Substitutions in a minibinder against a DUF4440 domain protein

The target was a DUF4440 domain-containing protein from Lactobacillales.

Target sequence: MMTIQETSQAIKEAILANDMTAVDYLVADNARFVHMGITFDKASEFEVFNTKKFIYKSIEVAKESVEDYGNTAIIYRKLKLTAVVNGNEVTNPFVVSEVFTRQSGDSWQMVASTYTRIAADFDDYQLL

Starting binder sequence: SQEEDDRIVRELLEEAREKLKGGITRAEAALYYRMALFLKFKYPNLSEETRRELEEIFDEFIEFFEENQ

Folding the sequences together gives this model.
């Protein structure tokens, strides 16, 4: 049985390995992905990774907060994401939220994530 | 250098504009939007023209997503 944090970690590791089949098991079919105010469905989000033109290279988490409401949980992270964009390595700072719902059998699926770029100084930014 | 940064960004802009003219799919728009986001914040030394074109294509993607919900 995986905790909320273990489920989130498995998604992160799968994305970094570009293993979208593994991500698919942990993400709800009707999940929504928000990037800087634009909302994408699961198919559109997955296609970004399937093109291999936008590759997640590393995710460096500086701070994490888990809020567990029983059948719903939210993880907030202050992190730096390094991606390869058309062959160019680019690092950007984000606050990322991930929303999980409990499935039958005490497993979790992600139903939403939101990436918001941190405009302030990264070290000074307070997650909560 | 500005010339190198302009070249990197302009390659993306040329690809994105060709896709937009040719009937971009929602999945393609998601890809180019995500790439443009990352480049927008990384390269502070773009020429004025390249910076303006990057801002314009960002607006075009936002319009696309609003029209193709």
């Amino acid at each position: 049985m995986m905790t909320i944090q273990e489920t989130s970690q498995a998604i992160k590791e799968a994305i970094l390995a570009n293993d979208m089949t593994a991500v698919d098991y942990l993400v709800a079919d009707n999940a929504r992905f928000v990037h800087m105010g634009i909302t994408f469905d699961k198919a559109s989000e997955f296609e970004v990774f399937n093109t291999k033109k936008f590759i997640y290279k590393s995710i460096e988490v500086a701070k994490e907060s888990v809020e567990d409401y029983g059948n719903t949980a939210i993880i907030y992270r202050k992190l730096k994401l390094t991606a390869v964009v058309n062959g160019n390595e680019v690092t950007n700072p984000f606050v990322v939220s991930e929303v999980f719902t409990r499935q039958s059998g005490d497993s979790w699926q992600m139903v939403a994530s939101t990436y918001t770029r941190i405009a302030a100084d990264f070290d000074d930014y307070q997650l909560l | 250098s500005q010339e190198e940064d302009d070249r990197i960004v302009r390659e993306l802009l040329e690809e994105a504009r060709e896709k937009l003219k040719g009937g971009i799919t929602r999945a393609e728009a998601a890809l180019y939007y995500r790439m443009a986001l990352f480049l927008k914040f990384k390269y502070p030394n773009l020429s004025e023209e390249t910076r303006r074109e990057l801002e314009e294509i960002f607006d075009e993607f936002i319009e696309f997503f609003e029209e193709n919900q």

All structures and outcomes here were computed rather than measured, and real binding may differ.

The first round changed the binder's Leu31 to Phe. This leucine, in helix 2, rested against the target's Val48, Thr51 and Lys53. The result was a large predicted loss, and the starting design remained the current lead. The binder could no longer be placed on the target with confidence, so no new contacts could be read. A rigid aromatic ring may be too bulky for the space leucine filled.

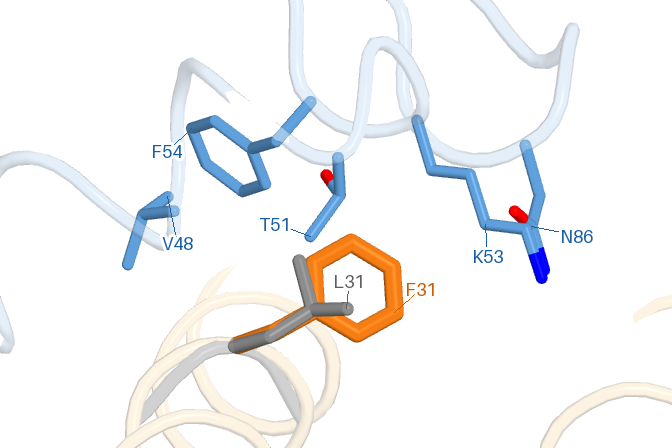
Leu31 to Phe near the target's Val48, Thr51 and Lys53, with the old side chain in gray, the new one in orange and target residues in blue. Each close-up shows one of several predicted models, with close polar atoms joined by dashes; some don't hold up in repeat predictions, and the text doesn't count them.

Round 2 took Ala27 to Ser in helix 2, where the alanine touched the target's Glu47. The substitution was predicted to be harmless, though without benefit, and was not kept. Serine made the same contact, probably because it is nearly as small as alanine.

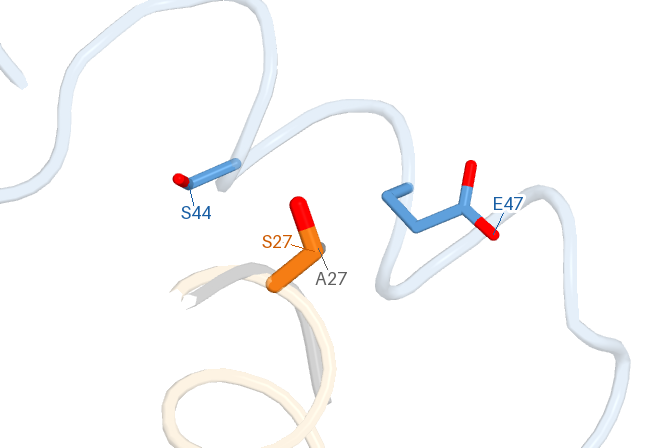
Ala27 to Ser beside the target's Ser44 and Glu47.

In round 3, Glu15 to Ala altered a helix 1 residue that formed a salt bridge with the target's Lys53. Predicted affinity fell, and the substitution was dropped. Alanine had no lasting contact with the target, and the binder's Arg26 also lost its hydrogen bond to the backbone of target Thr39. The missing charge pair was the likeliest cause.

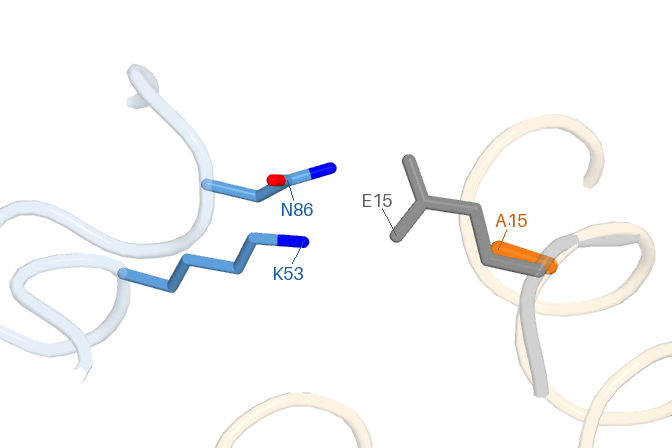
Glu15 to Ala with the target's Lys53 and Asn86.

Round 4 tried Lys42 to Met at the end of helix 2, where the lysine lay against the target's Val90. Predicted affinity stayed about level, leaving the current lead in place. Methionine touched Val90 and also Thr91, which suggested that neither the positive charge nor the extra packing mattered much here.

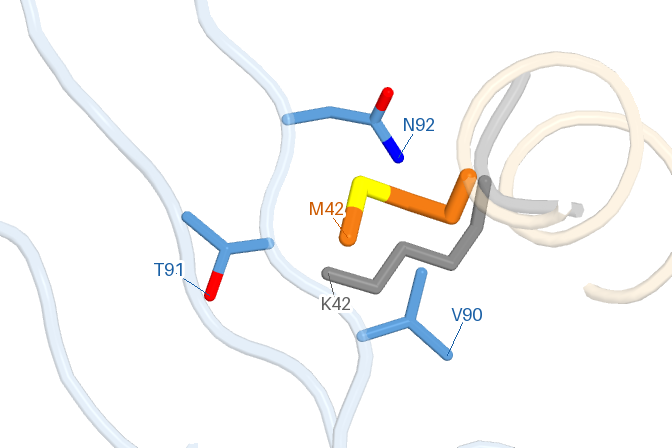
Lys42 to Met alongside the target's Val90, Thr91 and Asn92.

Arg34 to Lys followed in round 5. From helix 2, the arginine formed a salt bridge with the target's Glu45, hydrogen-bonded to His35 and Tyr56, and pressed against His35, Val48 and Phe54. The substitution was predicted to be neutral and was not adopted. Lysine gave up the His35 hydrogen bond and the Val48 contact, but retained the salt bridge, the Tyr56 bond and packing on His35 and Phe54. A long, positively charged side chain of either kind appeared to serve.

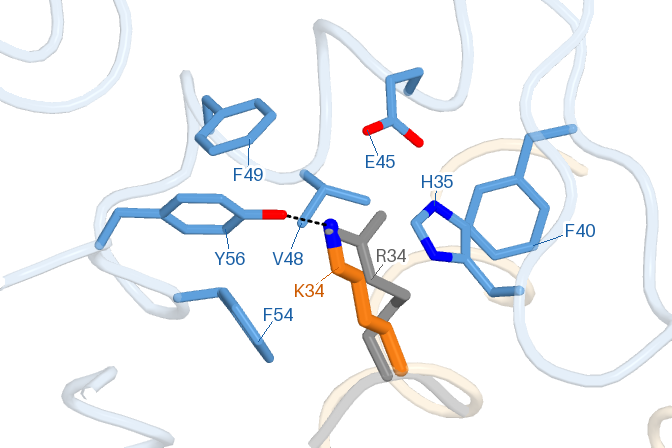
Arg34 to Lys among the target's His35, Glu45, Val48, Phe54 and Tyr56.

Round 6 changed Ala30 to Asp, at a helix 2 position that sat against the target's Phe40. This variant was predicted to bind more weakly and was set aside. Aspartate still touched Phe40 and added a hydrogen bond to target Ser44, but the binder's Ala27 lost contact with Glu47, and its Phe65 with Phe40. A larger, charged group beside the aromatic ring probably cost more than the new bond repaid.

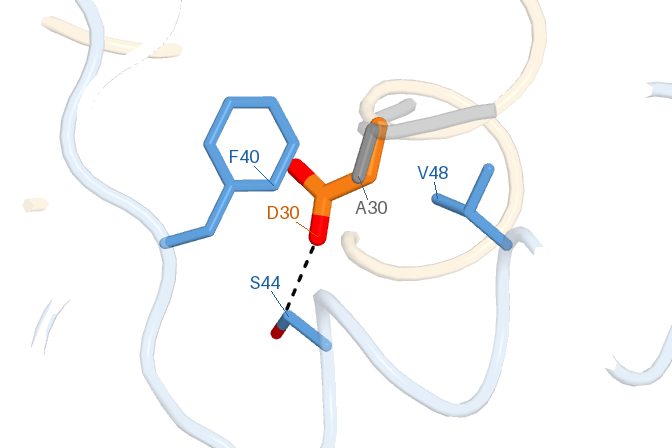
Ala30 to Asp near the target's Phe40, Ser44 and Val48.

Round 7 moved to helix 3 with Phe65 to Gln. The phenylalanine had covered the target's Ile38 and Phe40. The substitution was predicted to be harmful, so the starting design stayed on. Glutamine made no persistent target contact, and helix 2 lost interactions too, including the hydrogen bond from binder Tyr33 to the backbone of target His35. A polar amide was presumably a poor partner for this hydrophobic patch.

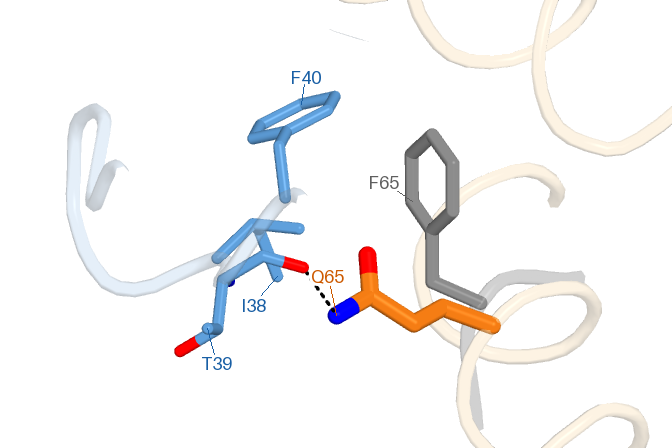
Phe65 to Gln opposite the target's Ile38, Thr39 and Phe40.

In round 8 the substitution was Phe38 to Met. The binder's ring reached from helix 2 into a largely hydrophobic surface formed by the target's Phe54, Leu81, Ala83, Val85, Val90, Asn92 and Phe94. Predicted affinity rose, and this variant became the current lead. Methionine kept all those partners except Ala83, and its backbone hydrogen-bonded to Asn92. Nearby, binder Phe41 gained contact with target Phe94 and a backbone hydrogen bond to Arg117, while binder Leu12 reached Asn86. The gain may have come from a seating of the helix that added backbone bonds while preserving hydrophobic packing.

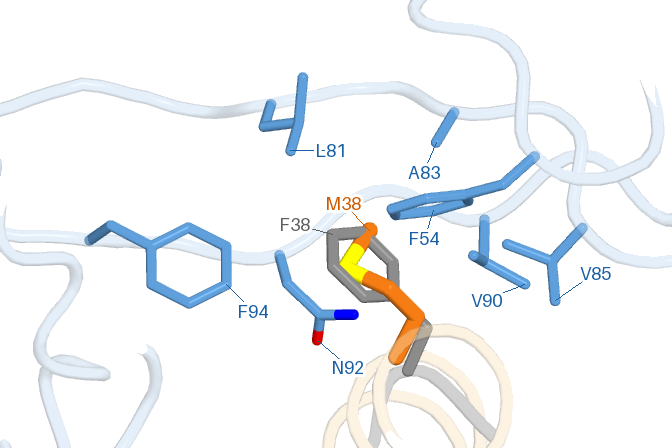
Phe38 to Met among the target's Phe54, Leu81, Val85, Val90, Asn92 and Phe94.

Round 9 changed Lys42 to Gly. In the current lead, this lysine touched the target's Val90 and hydrogen-bonded through its backbone to Asn92. The outcome was a predicted gain, and Gly42 was carried forward with Met38. Glycine kept the backbone bond, and binder Leu39 now packed against Val90, although the binder's Leu12 and Met35 lost contact with Asn86, and its Phe41 with Phe94. Since methionine at 42 had made no difference, removing the long side chain altogether may have let the helix end settle more comfortably.

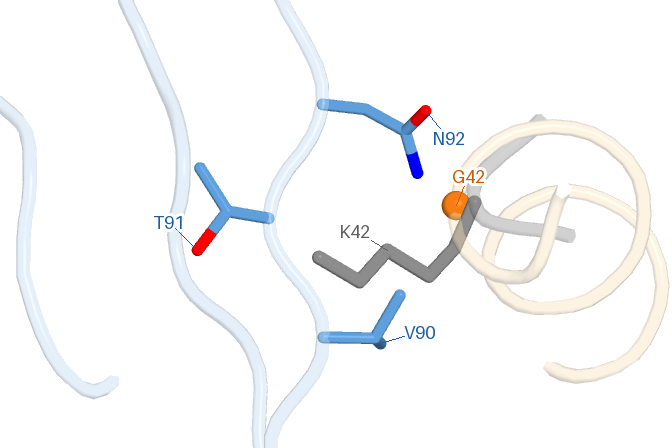
Lys42 to Gly beside the target's Val90, Thr91 and Asn92.

Round 10 examined Ile8 to Gln in helix 1, where isoleucine leaned on the target's Asn88. Predicted affinity dropped, and the current lead was retained. Glutamine still touched Asn88, and binder Tyr43 gained a hydrogen bond to it. However, the binder lost a hydrogen bond from Glu15 to target Asn86, along with the packing of Met35 on Phe54 and of Leu39 on Val90. A hydrophobic residue at 8 may help hold the binder's helices in position.

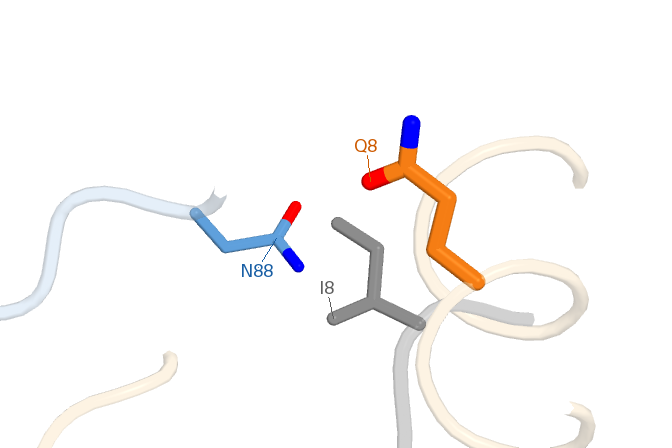
Ile8 to Gln next to the target's Asn88.

Round 11 returned to the alanine facing the target's Phe40, with Ala30 to Ile. A predicted loss followed, and alanine stayed. Isoleucine touched both Phe40 and Ser44, but binder Leu31 came away from target Val48, and binder Tyr33 stopped packing on His35. With both a charged and a hydrophobic replacement faring worse, limited room seemed the best explanation.

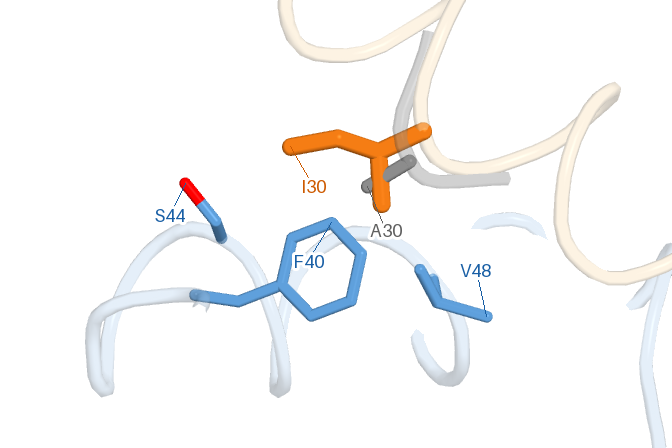
Ala30 to Ile near the target's Phe40, Ser44 and Val48.

For round 12, Met38 to Tyr replaced the methionine that contacted the target's Phe54, Leu81, Val85, Val90, Asn92 and Phe94. The substitution was predicted to be harmless but no improvement, so methionine remained. Tyrosine packed on Phe54, Leu81, Ala83, Val90 and Phe94 and kept the backbone bond to Asn92, while binder Arg34 lost its bond to Tyr56. The site apparently had room for a ring, so the earlier gain over phenylalanine was unlikely to be a simple matter of size.

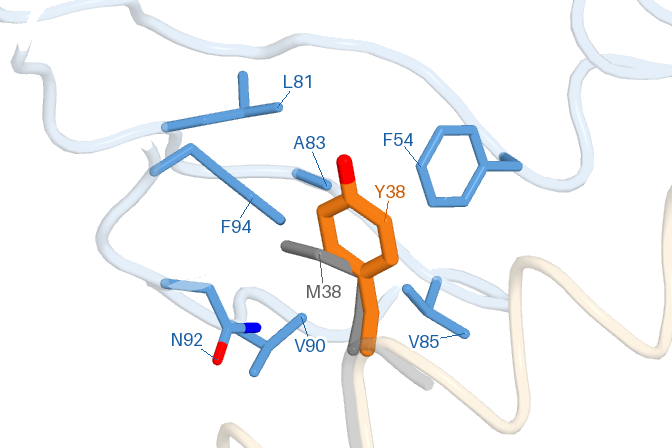
Met38 to Tyr among the target's Phe54, Leu81, Ala83, Val90 and Phe94.

Round 13 tested Arg26 to Leu near the start of helix 2, where arginine hydrogen-bonded to the backbone of the target's Thr39. Predicted affinity was essentially unchanged, as was the current lead. Leucine could not make that bond and only grazed target Ser44. The bond therefore seemed dispensable, and its disappearance in earlier rounds probably did not explain their predicted losses.

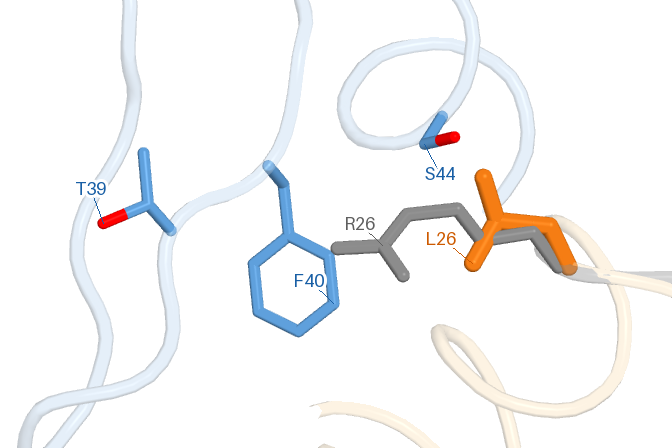
Arg26 to Leu with the target's Thr39, Phe40 and Ser44.

Round 14 introduced Met38 to Asp, where methionine filled the surface around the target's Phe54, Leu81, Val90 and Phe94. The variant was predicted to bind more weakly and went no further. Aspartate kept the backbone bond to Asn92 but packed only on Phe54. The bond alone was evidently insufficient, and a short, charged side chain probably left this greasy surface poorly covered.

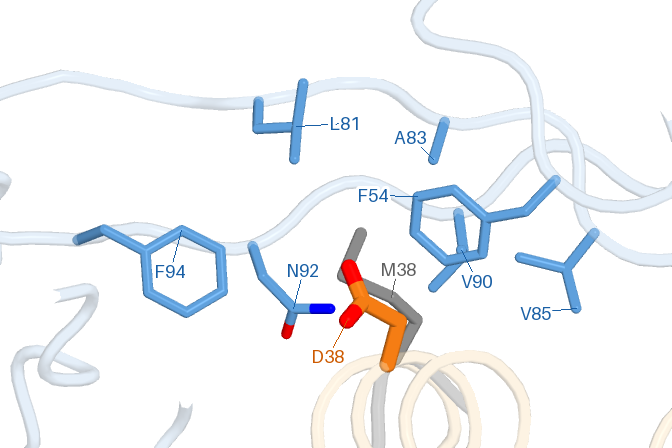
Met38 to Asp facing the target's Phe54, Leu81, Val90, Asn92 and Phe94.

Leu39 to Met came in round 15. This helix 2 leucine spanned the target's Val85 and Val90. The substitution was predicted to be harmful and was discarded. Methionine held on to Val85 but not Val90, and the backbone bonds from binder Phe41 to target Arg117 and from binder Gly42 to target Asn92 both disappeared. Leucine's branched shape may have braced the end of the helix better.

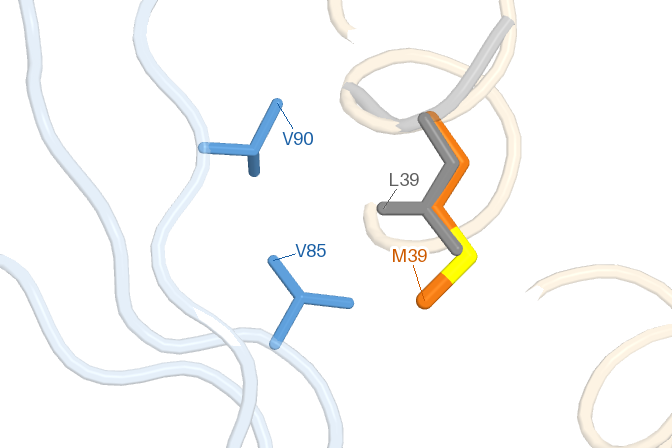
Leu39 to Met against the target's Val85 and Val90.

Round 16 changed Ile8 to Val, again at the helix 1 contact with the target's Asn88. There was no clear predicted gain or loss, and isoleucine was retained. Valine preserved the contact without disturbing others. Set beside glutamine, this suggested that a branched hydrophobic side chain mattered more than its exact length.

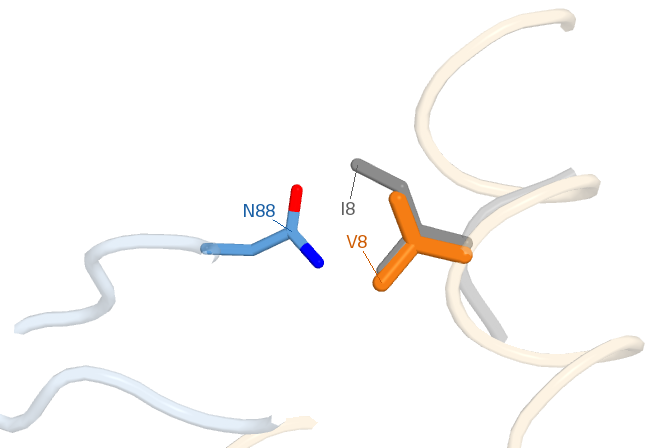
Ile8 to Val next to the target's Asn88.

Round 17 took Leu13 to Val, at a helix 1 position with no regular target contact. The substitution was predicted to be helpful, and the variant became the current lead. Valine did not engage the target either, but binder Arg34 gained packing on target Phe40 and binder Leu37 on target His35, while Arg26 lost its bond to Thr39. A small shift within the binder could be responsible, though the contacts did not establish a cause.

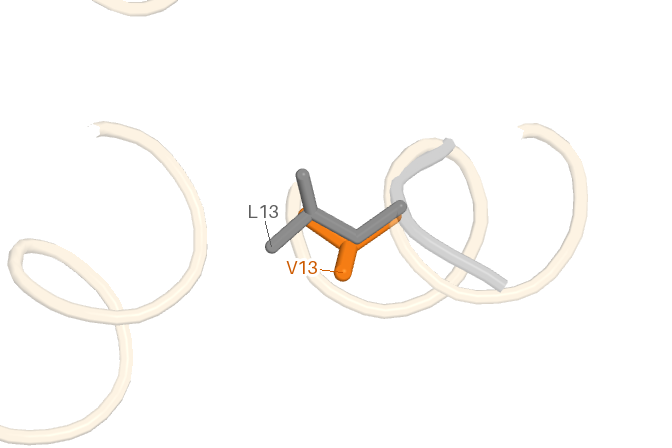
Leu13 to Val, with no target residue close enough to be drawn.

The best design combined Phe38 to Met, Lys42 to Gly and Leu13 to Val. It showed a large predicted gain over the start, with a confidently modelled interface.

Final binder sequence: SQEEDDRIVRELVEEAREKLKGGITRAEAALYYRMALMLKFGYPNLSEETRRELEEIFDEFIEFFEENQ

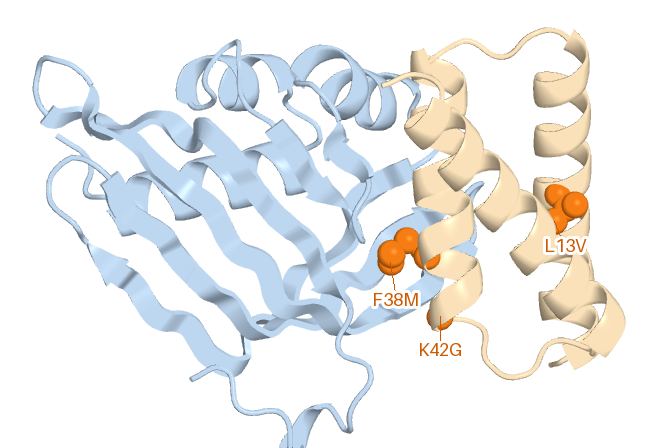
The whole final complex, with the target in pale blue, the binder in pale orange and the side chains that differ from the start as orange spheres.

Against this target, the predictions favored an interface carried by the binder's helix 2. They called for leucine at 31 against the target's Val48, Thr51 and Lys53, a small residue at 30 against Phe40, and arginine or lysine at 34 to pair with Glu45. Position 38 did best with methionine or tyrosine covering the surface around Phe54, Leu81 and Phe94, followed by leucine at 39 on Val85 and Val90, and glycine at 42 with its backbone bonded to Asn92. The binder's Tyr33, Met35, Leu37 and Phe41 also made contact but were never varied.

Beyond that helix, the predictions favored phenylalanine at 65 over the target's Ile38 and Phe40, isoleucine or valine at 8, valine at 13, and glutamate at 15, whose target partner was Lys53 at the start and Asn86 at the end. Positions 26 and 27 tolerated the substitutions tried. The changes to avoid, by these predictions, were added bulk at 30 and especially 31, polar or charged side chains at 8, 38 and 65, methionine at 39, and removal of the acidic side chain at 15.